# Fitting a minibinder to an Lcl C-terminal domain protein

How can a small helical protein grip a surface where oily and aromatic side chains lie among acidic and polar ones? Burying the former is favorable, but the latter need new partners when they lose their water. The strands and loops of this bacterial Lcl C-terminal domain-containing protein pose that problem.

Target: MKTMKIFIYLSLAMSSLSTYAQCDFITENSSVIDIKNNLEWQACTFGMQWNKENGCTGEPTPLTLSTAFGEAKKQGNGWRLPNIEELSLLSSNSCLKNDLFKSYFDIPQDNGEGASPYWSSTQIQSIPYLYYTFDMINHYIDGHTIEMTYPVRFVRDVMVDDDLIL

Starting binder: MTLEEFIEKMRRGQISSISRETFYDLLESVGGDPRKLLARFEAAGSNSAQQVDVKARLRFLIAEQEA

The two are predicted to dock like this:
């Protein structure tokens, strides 16, 4: 399918090769690496346990926003809350469609109201006591006060040489 | 759930969460006017985290309309 003929075409007539090579998510133990965006996600929502045979097990532990920031700091090693754009991109990623999301991550759990809002680190600039959440089931963005408890998926920047994709 | 039913549950401290669908249904029941809905919630009198949150969301909508 991808032949030497494809390699010879420098004019991007090799479009089929380019298209398929752009979906690079890698499972690395308890992490999922998004190579395109240089992000490393925890495979499990906070409160769950990762293991090699069963993936993410247990239940998410919803956190207040201040507790979520404190937990990221406690874990260290560059772990942080995702911003709202990172969550939105994760949710809309075409490489995670058609049940591929669950190959990398736990399935966001229904909170009993048909939704699964996740905390972001993004403050609403005009109303600074509200922070954005992203509903991983329905894909809505809403603003909430910091005492609400929501699930969190931690993320960090991947520190890699540009010539060496992690 | 009607607005009156929701307000009564709010007074009793029986609101543990509010879905996005319920929030906008309640807003629609007062003609889409977040000031009217906020006034009803303020009169119900509660300080649970969920109730503080929903009032803050209404104040955000009011601020967006005035901008």
């Amino acid at each position: 399918m991808k032949t030497m003929k494809i390699f010879i075409y420098l004019s991007l007539a090799m479009s089929s090769l380019s298209t398929y090579a752009q979906c690079d998510f890698i499972t690395e133990n308890s992490s999922v690496i998004d190579i395109k965006n240089n992000l490393e996600w925890q495979a499990c929502t906070f409160g769950m346990q990762w293991n090699k045979e069963n993936g993410c097990t247990g239940e998410p532990t919803p956190l207040t926003l201040s507790t979520a920031f404190g937990e990221a700091k406690k874990q260290g090693n560059g772990w942080r809350l995702p911003n709202i754009e990172e969550l939105s991109l994760l949710s809309s990623n075409s490489c995670l469609k058609n049940d591929l999301f669950k190959s990398y991550f736990d399935i966001p759990q229904d909170n009993g109201e048909g939704a699964s809002p996740y905390w972001s680190s993004t403050q609403i600039q005009s109303i600074p006591y509200l922070y954005y959440t992203f509903d991983m089931i329905n894909h809505y963005i809403d603003g909430h006060t910091i005492e609400m408890t929501y699930p969190v998926r931690f993320v960090r920047d991947v520190m890699v040489d540009d010539d060496l994709i992690l | 759930m009607t607005l009156e039913e929701f307000i009564e549950k709010m007074r009793r401290g029986q609101i543990s969460s509010i879905s996005r669908e319920t929030f906008y249904d309640l807003l629609e029941s007062v003609g889409g006017d977040p000031r009217k809905l906020l006034a009803r919630f303020e009169a119900a009198g509660s300080n649970s985290a969920q109730q503080v949150d929903v009032k803050a969301r209404l104040r955000f909508l009011i601020a967006e309309q005035e901008a």

All structures and binding changes here are computed predictions, not measurements. Residues numbered up to 67 belong to the binder, and those above 100 to the target.

## R40E

Q: What does reversing a charge in helix 3 do?

A: R40E is predicted to be neutral. Neither Arg40 nor its replacement keeps in contact with the target, which probably explains the indifference. The starting design remains the running best.

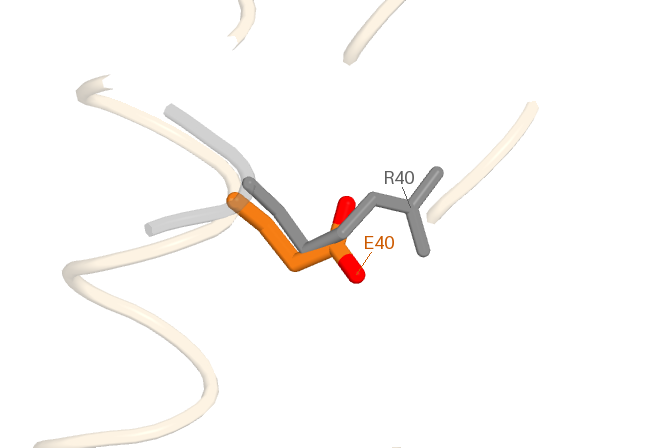
R40E, with no target residue nearby; close-ups show old side chains gray, new ones orange and target residues blue. Dashes in these pictures mark polar contacts in a single prediction; only those that persist from model to model count as bonds in the text.

## R20E+Q50F+V52R

Q: What if a charge reversal in helix 2 accompanies two larger side chains in helix 4?

A: R20E+Q50F+V52R is expected to be a weaker binder and is dropped. Originally, Arg20 rests against Tyr140 and forms a salt bridge with Asp142, Gln50 lies against Met148, and Val52 grazes Thr145. The mutant cannot be placed reliably, so its contacts are unknown.

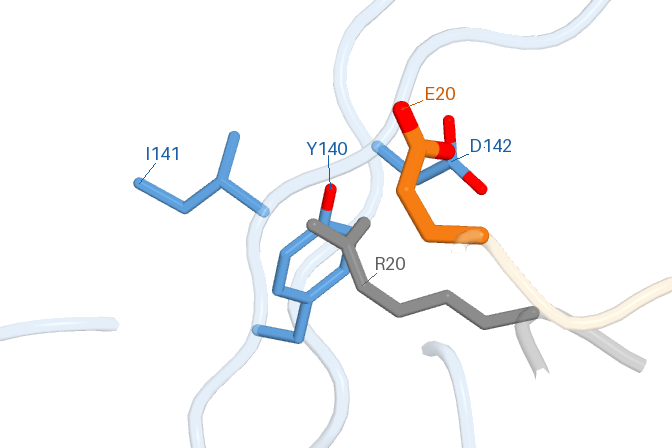
R20E beside target Tyr140, Ile141 and Asp142.

## R20A+A49L

Q: How does shortening Arg20 while enlarging Ala49 fare?

A: R20A+A49L is less likely to bind, by the model, and is set aside. Alanine cannot make Arg20's salt bridge, and leucine adds bulk where Ala49 skims Thr145, Glu147 and Met148. Either could matter, but the mutant's placement is uncertain.

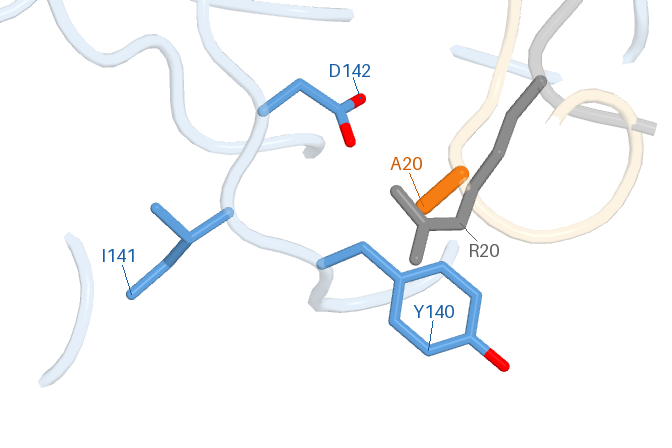
R20A with target Tyr140, Ile141 and Asp142.

## F60W

Q: What does a larger aromatic ring do in helix 4?

A: With F60W, the modelled interaction gets stronger. Phe60 sits against Ile124, Ile127 and Leu130; tryptophan keeps these partners and also reaches Tyr132, Asp142 and Gly143. Its broader ring probably covers this largely hydrophobic patch more fully. This becomes the running best.

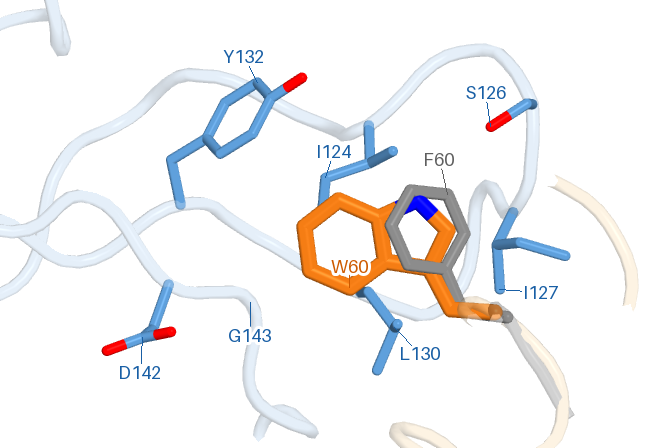
F60W among target Ile124, Ile127, Leu130, Tyr132, Asp142 and Gly143.

## R20A

Q: What happens when Arg20 alone becomes alanine?

A: R20A is predicted to be strongly deleterious and is discarded. Alanine still touches Tyr140, but the Asp142 salt bridge disappears, as does Ser19's packing against Glu113. New hydrogen bonds from Ser17 to Asn111 and Thr22 to Glu113 do not compensate, suggesting that arginine's charge and reach matter.

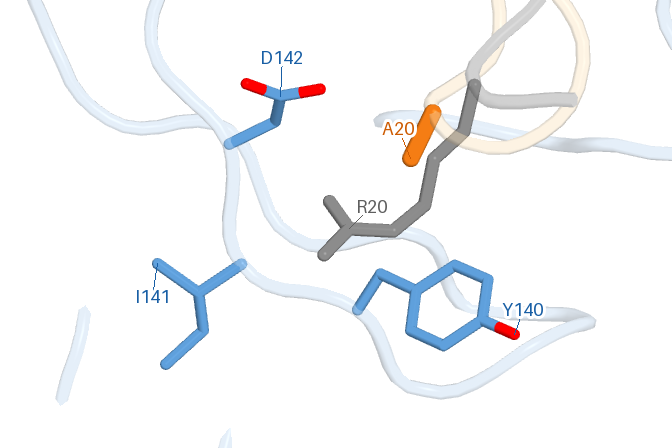
R20A facing target Tyr140, Ile141 and Asp142.

## S17A

Q: Does removing the hydroxyl of loop residue Ser17 matter?

A: S17A leaves the modelled interaction about the same and is not kept. Serine brushes Asn111, Glu113 and Met148, alanine only Glu113. Elsewhere, Arg57 gains a salt bridge to Asp142 while Ser19 loses a backbone hydrogen bond to Glu113, possibly an even trade.

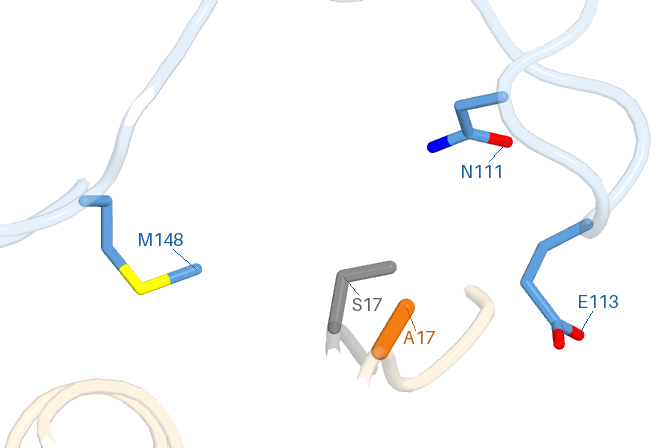
S17A near target Asn111, Glu113 and Met148.

## R59I

Q: What follows from making position 59 in helix 4 hydrophobic?

A: The prediction for R59I is neutral, so the running best stands. Arginine grazes Tyr129, and isoleucine grazes both Tyr129 and Ile127, probably burying too little surface to count.

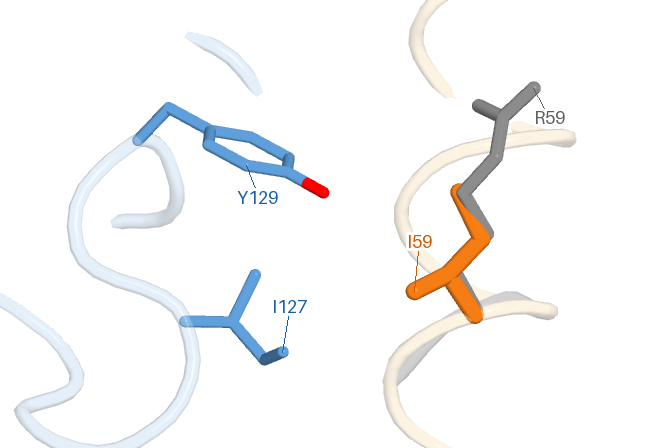
R59I near target Ile127 and Tyr129.

## S17H+L58I

Q: How does a ring in the loop fare alongside a leucine isomer in helix 4?

A: S17H+L58I is expected to be a stronger binder and becomes the running best. Where serine made only glancing contacts, His17 nestles against Asn111, Pro117 and Tyr150 and hydrogen-bonds to Tyr150. Arg20 gains a hydrogen bond to Ile141's backbone and Ala49 settles against Glu147, while Ser19 loses packing with Glu113. Position 58 has no lasting target contact either way, so histidine is the likelier contributor, though it is not tested alone.

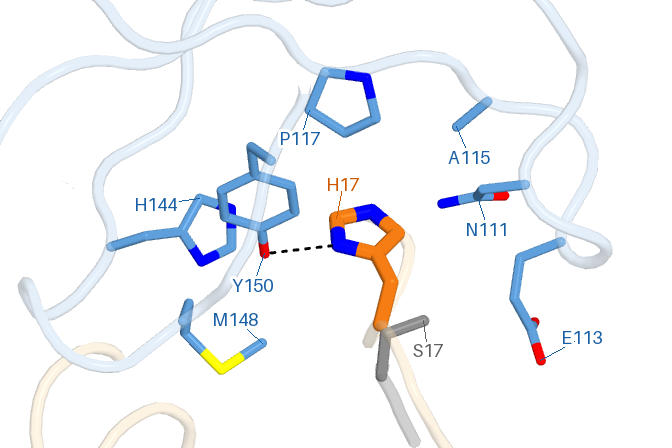
S17H among target Asn111, Pro117, His144 and Tyr150.

## R20W+D53Q+R57V

Q: What if three charged interface residues become uncharged?

A: R20W+D53Q+R57V is far less likely to bind, by the model, and is rejected. It replaces Arg20, the partner of Asp142; Asp53, which hydrogen-bonds to His144 and Thr145; and Arg57, which leans on His144. Lost polar pairing is plausible, but no dependable arrangement emerges, and the mutations' effects cannot be separated.

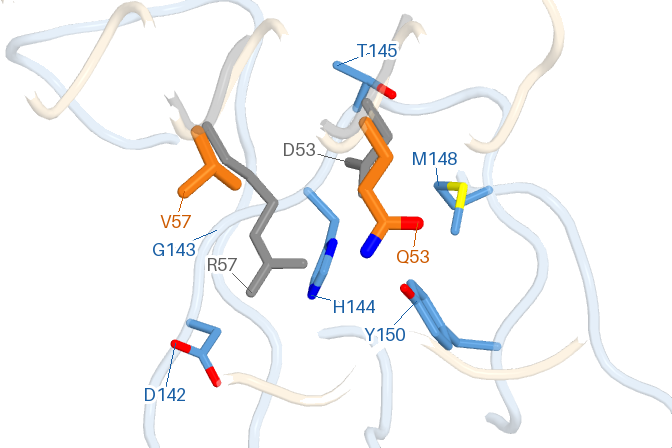
D53Q and R57V laid onto the earlier design's pose, near target Asp142, His144, Thr145 and Met148.

## A49P

Q: How does proline behave at position 49 in helix 4?

A: A49P is predicted to be beneficial and is carried forward. Both residues lie against Glu147, so the contacts do not explain the gain. Proline restricts the backbone and may steady this part of the binder.

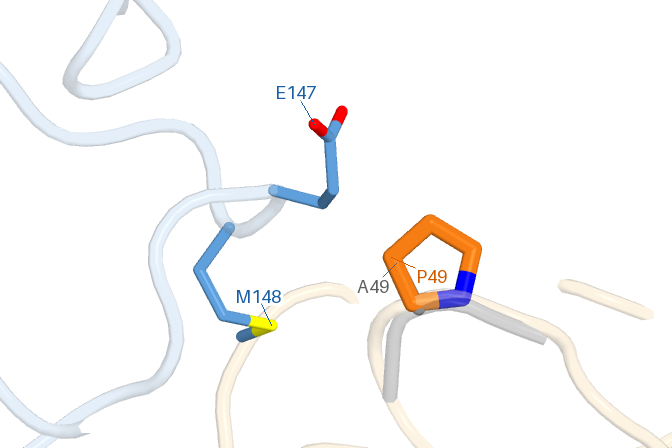
A49P beside target Glu147 and Met148.

## H17S+R20E+V52K

Q: What comes of restoring Ser17, making position 20 acidic and making position 52 basic?

A: Under H17S+R20E+V52K, the modelled interaction gets much weaker, and the running best stays. Ser17 hydrogen-bonds to Asn111 but lacks histidine's contacts with Pro117 and Tyr150. Glu20 retains Tyr140 while losing Ile141 and Asp142, and Lys52, like valine, skims Thr145. Arg57 shifts from His144 to Asp142, and Pro49 leaves Glu147. Several losses probably add up.

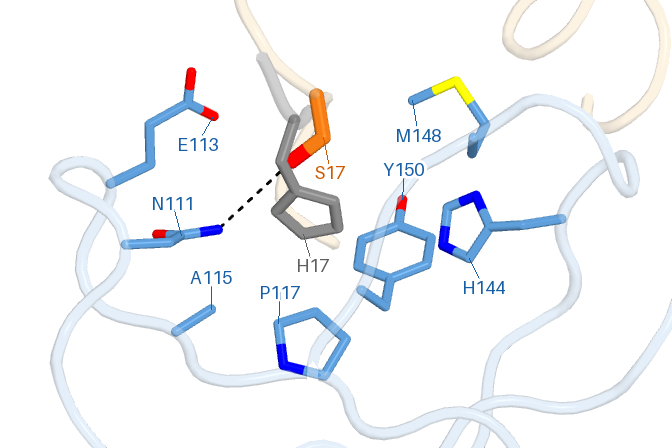
H17S among target Asn111, Pro117, His144 and Tyr150.

## V52A

Q: What does trimming Val52 in helix 4 do?

A: V52A is expected to be a weaker binder, so valine stays. Both side chains only brush Thr145, leaving the result unexplained by contacts.

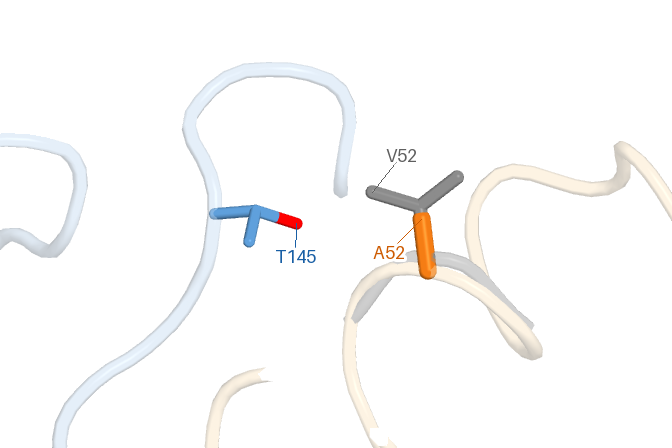
V52A next to target Thr145.

## R11Q+R20E+V52K

Q: How do Glu20 and Lys52 fare with a glutamine in helix 1?

A: R11Q+R20E+V52K is predicted to be deleterious and is dropped. Position 11 stays off the interface, and Lys52 grazes Thr145 and Glu147. Glu20 again loses the bonds to Ile141 and Asp142, with the same shifts at Arg57 and Pro49. The decline is smaller than with H17S+R20E+V52K, which hints that keeping His17 helps.

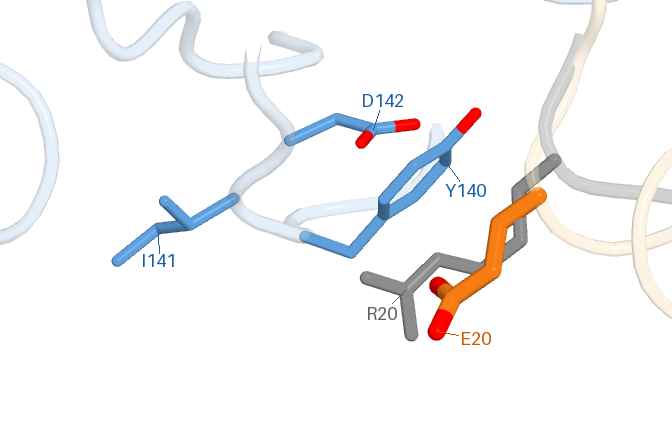
R20E alongside target Tyr140, Ile141 and Asp142.

## I18M+E21V+R57N

Q: What results from methionine in the loop, valine in helix 2 and asparagine in helix 4?

A: I18M+E21V+R57N is more likely to bind, by the model, and becomes the running best. Ile18 and Glu21 had no lasting target contacts; now Met18 brushes Glu113 and His144, and Val21 rests on Asn138 and Tyr140. Asn57 trades arginine's packing against His144 for hydrogen bonds to Asp142 and Gly143's backbone, a role suited to a short amide.

His17 also gains His144 and Tyr24 gains Tyr140, while packing lapses between His17 and Asn111, Pro49 and Glu147, and Ala56 and Tyr129. No single mutation can take the credit.

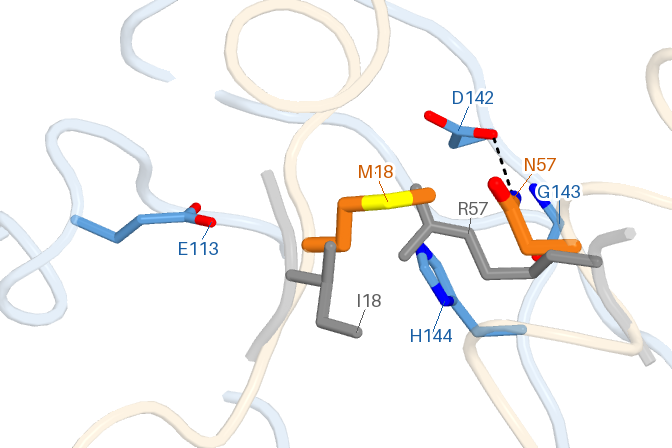
R57N and I18M with target Glu113, Asp142, Gly143 and His144.

## F6Y+Y24H+L61I

Q: What if two rings and a leucine change across helices 1, 2 and 4?

A: F6Y+Y24H+L61I is expected to bind about as well and is not adopted. Positions 6 and 61 lose faint contacts with Glu113 and Asp142, respectively, and His24 meets Tyr140 more lightly than tyrosine does. Ser16 gains a backbone hydrogen bond to Glu113 as Arg20 loses its bond to Ile141. These changes may be minor or may cancel.

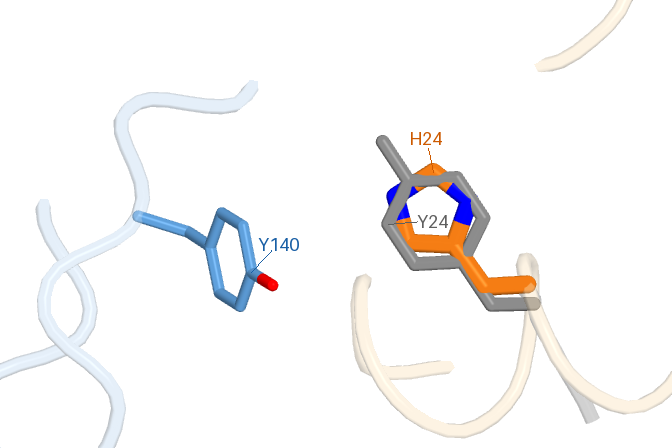
Y24H beside target Tyr140.

## W60I

Q: How does a branched aliphatic side chain compare with Trp60?

A: W60I makes the modelled interaction much weaker, so tryptophan stays. Isoleucine holds Ile127 and Leu130 but misses Ile124, Tyr132, Asp142 and Gly143. His17, Val21 and Tyr24 also lose packing. The patch apparently rewards breadth as well as hydrophobicity, consistent with tryptophan outdoing phenylalanine.

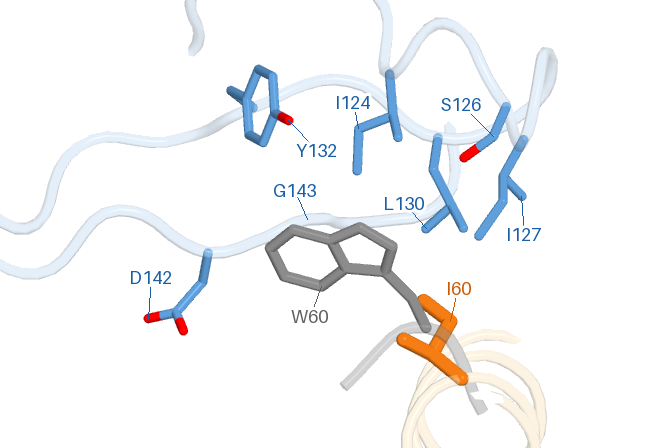
W60I among target Ile124, Ile127, Leu130, Tyr132, Asp142 and Gly143.

## R20E+Q51F

Q: What happens when Glu20 accompanies a phenylalanine in helix 4?

A: R20E+Q51F is expected to be a far weaker binder and is discarded. Position 51 engages the target in neither form. Glu20 still touches Tyr140 but loses the Ile141 bond and puts negative charge near Asp142. His17, Val21 and Tyr24 lose packing, although Pro49 regains Glu147. The missing salt bridge is a likely cause, as with R20A, perhaps compounded by repulsion.

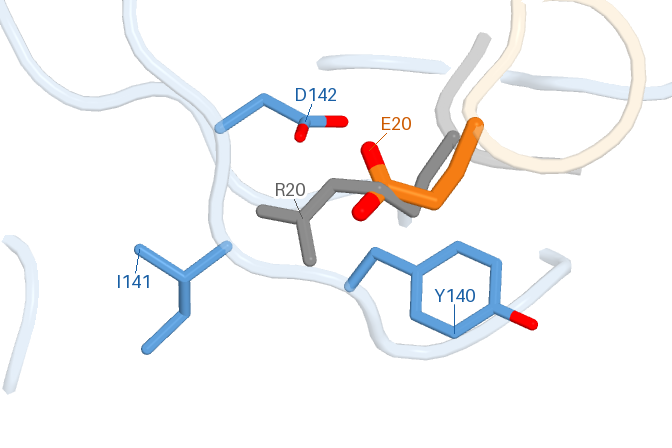
R20E near target Tyr140, Ile141 and Asp142.

## S17H+I18M+E21V+A49P+R57N+L58I+F60W

The overall best design carries these mutations and is predicted to bind far more strongly than the start, with a confidently modelled interface.

Final binder: MTLEEFIEKMRRGQISHMSRVTFYDLLESVGGDPRKLLARFEAAGSNSPQQVDVKANIRWLIAEQEA

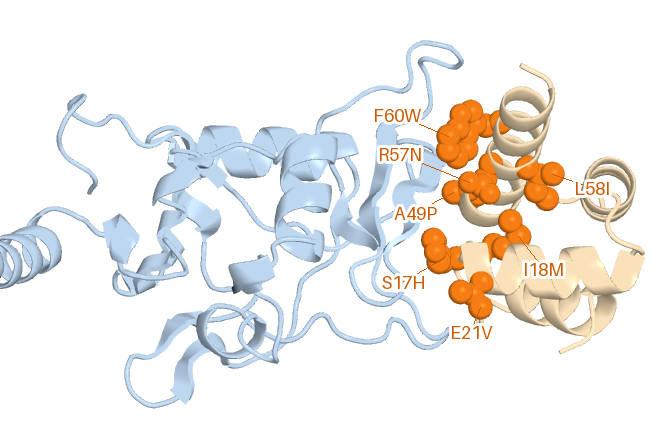
The final complex, with the target pale blue, the binder pale orange and mutated side chains as orange spheres.

The predictions most clearly favor arginine at position 20, pairing with target Asp142, and tryptophan at 60, covering the patch around Ile124, Ile127, Leu130 and Tyr132. They also prefer Pro49 and Val52 to alanine, for reasons the contacts leave open.

Combined mutations support a hydrogen-bonding ring at 17 against Tyr150, a small hydrophobe at 21 against Tyr140, and a short amide at 57 facing Asp142 and Gly143. Asp53 supplies hydrogen bonds to His144 and Thr145, though it is never tested alone. By the model, the main things to avoid are a short or acidic residue at 20 and a smaller side chain at 60.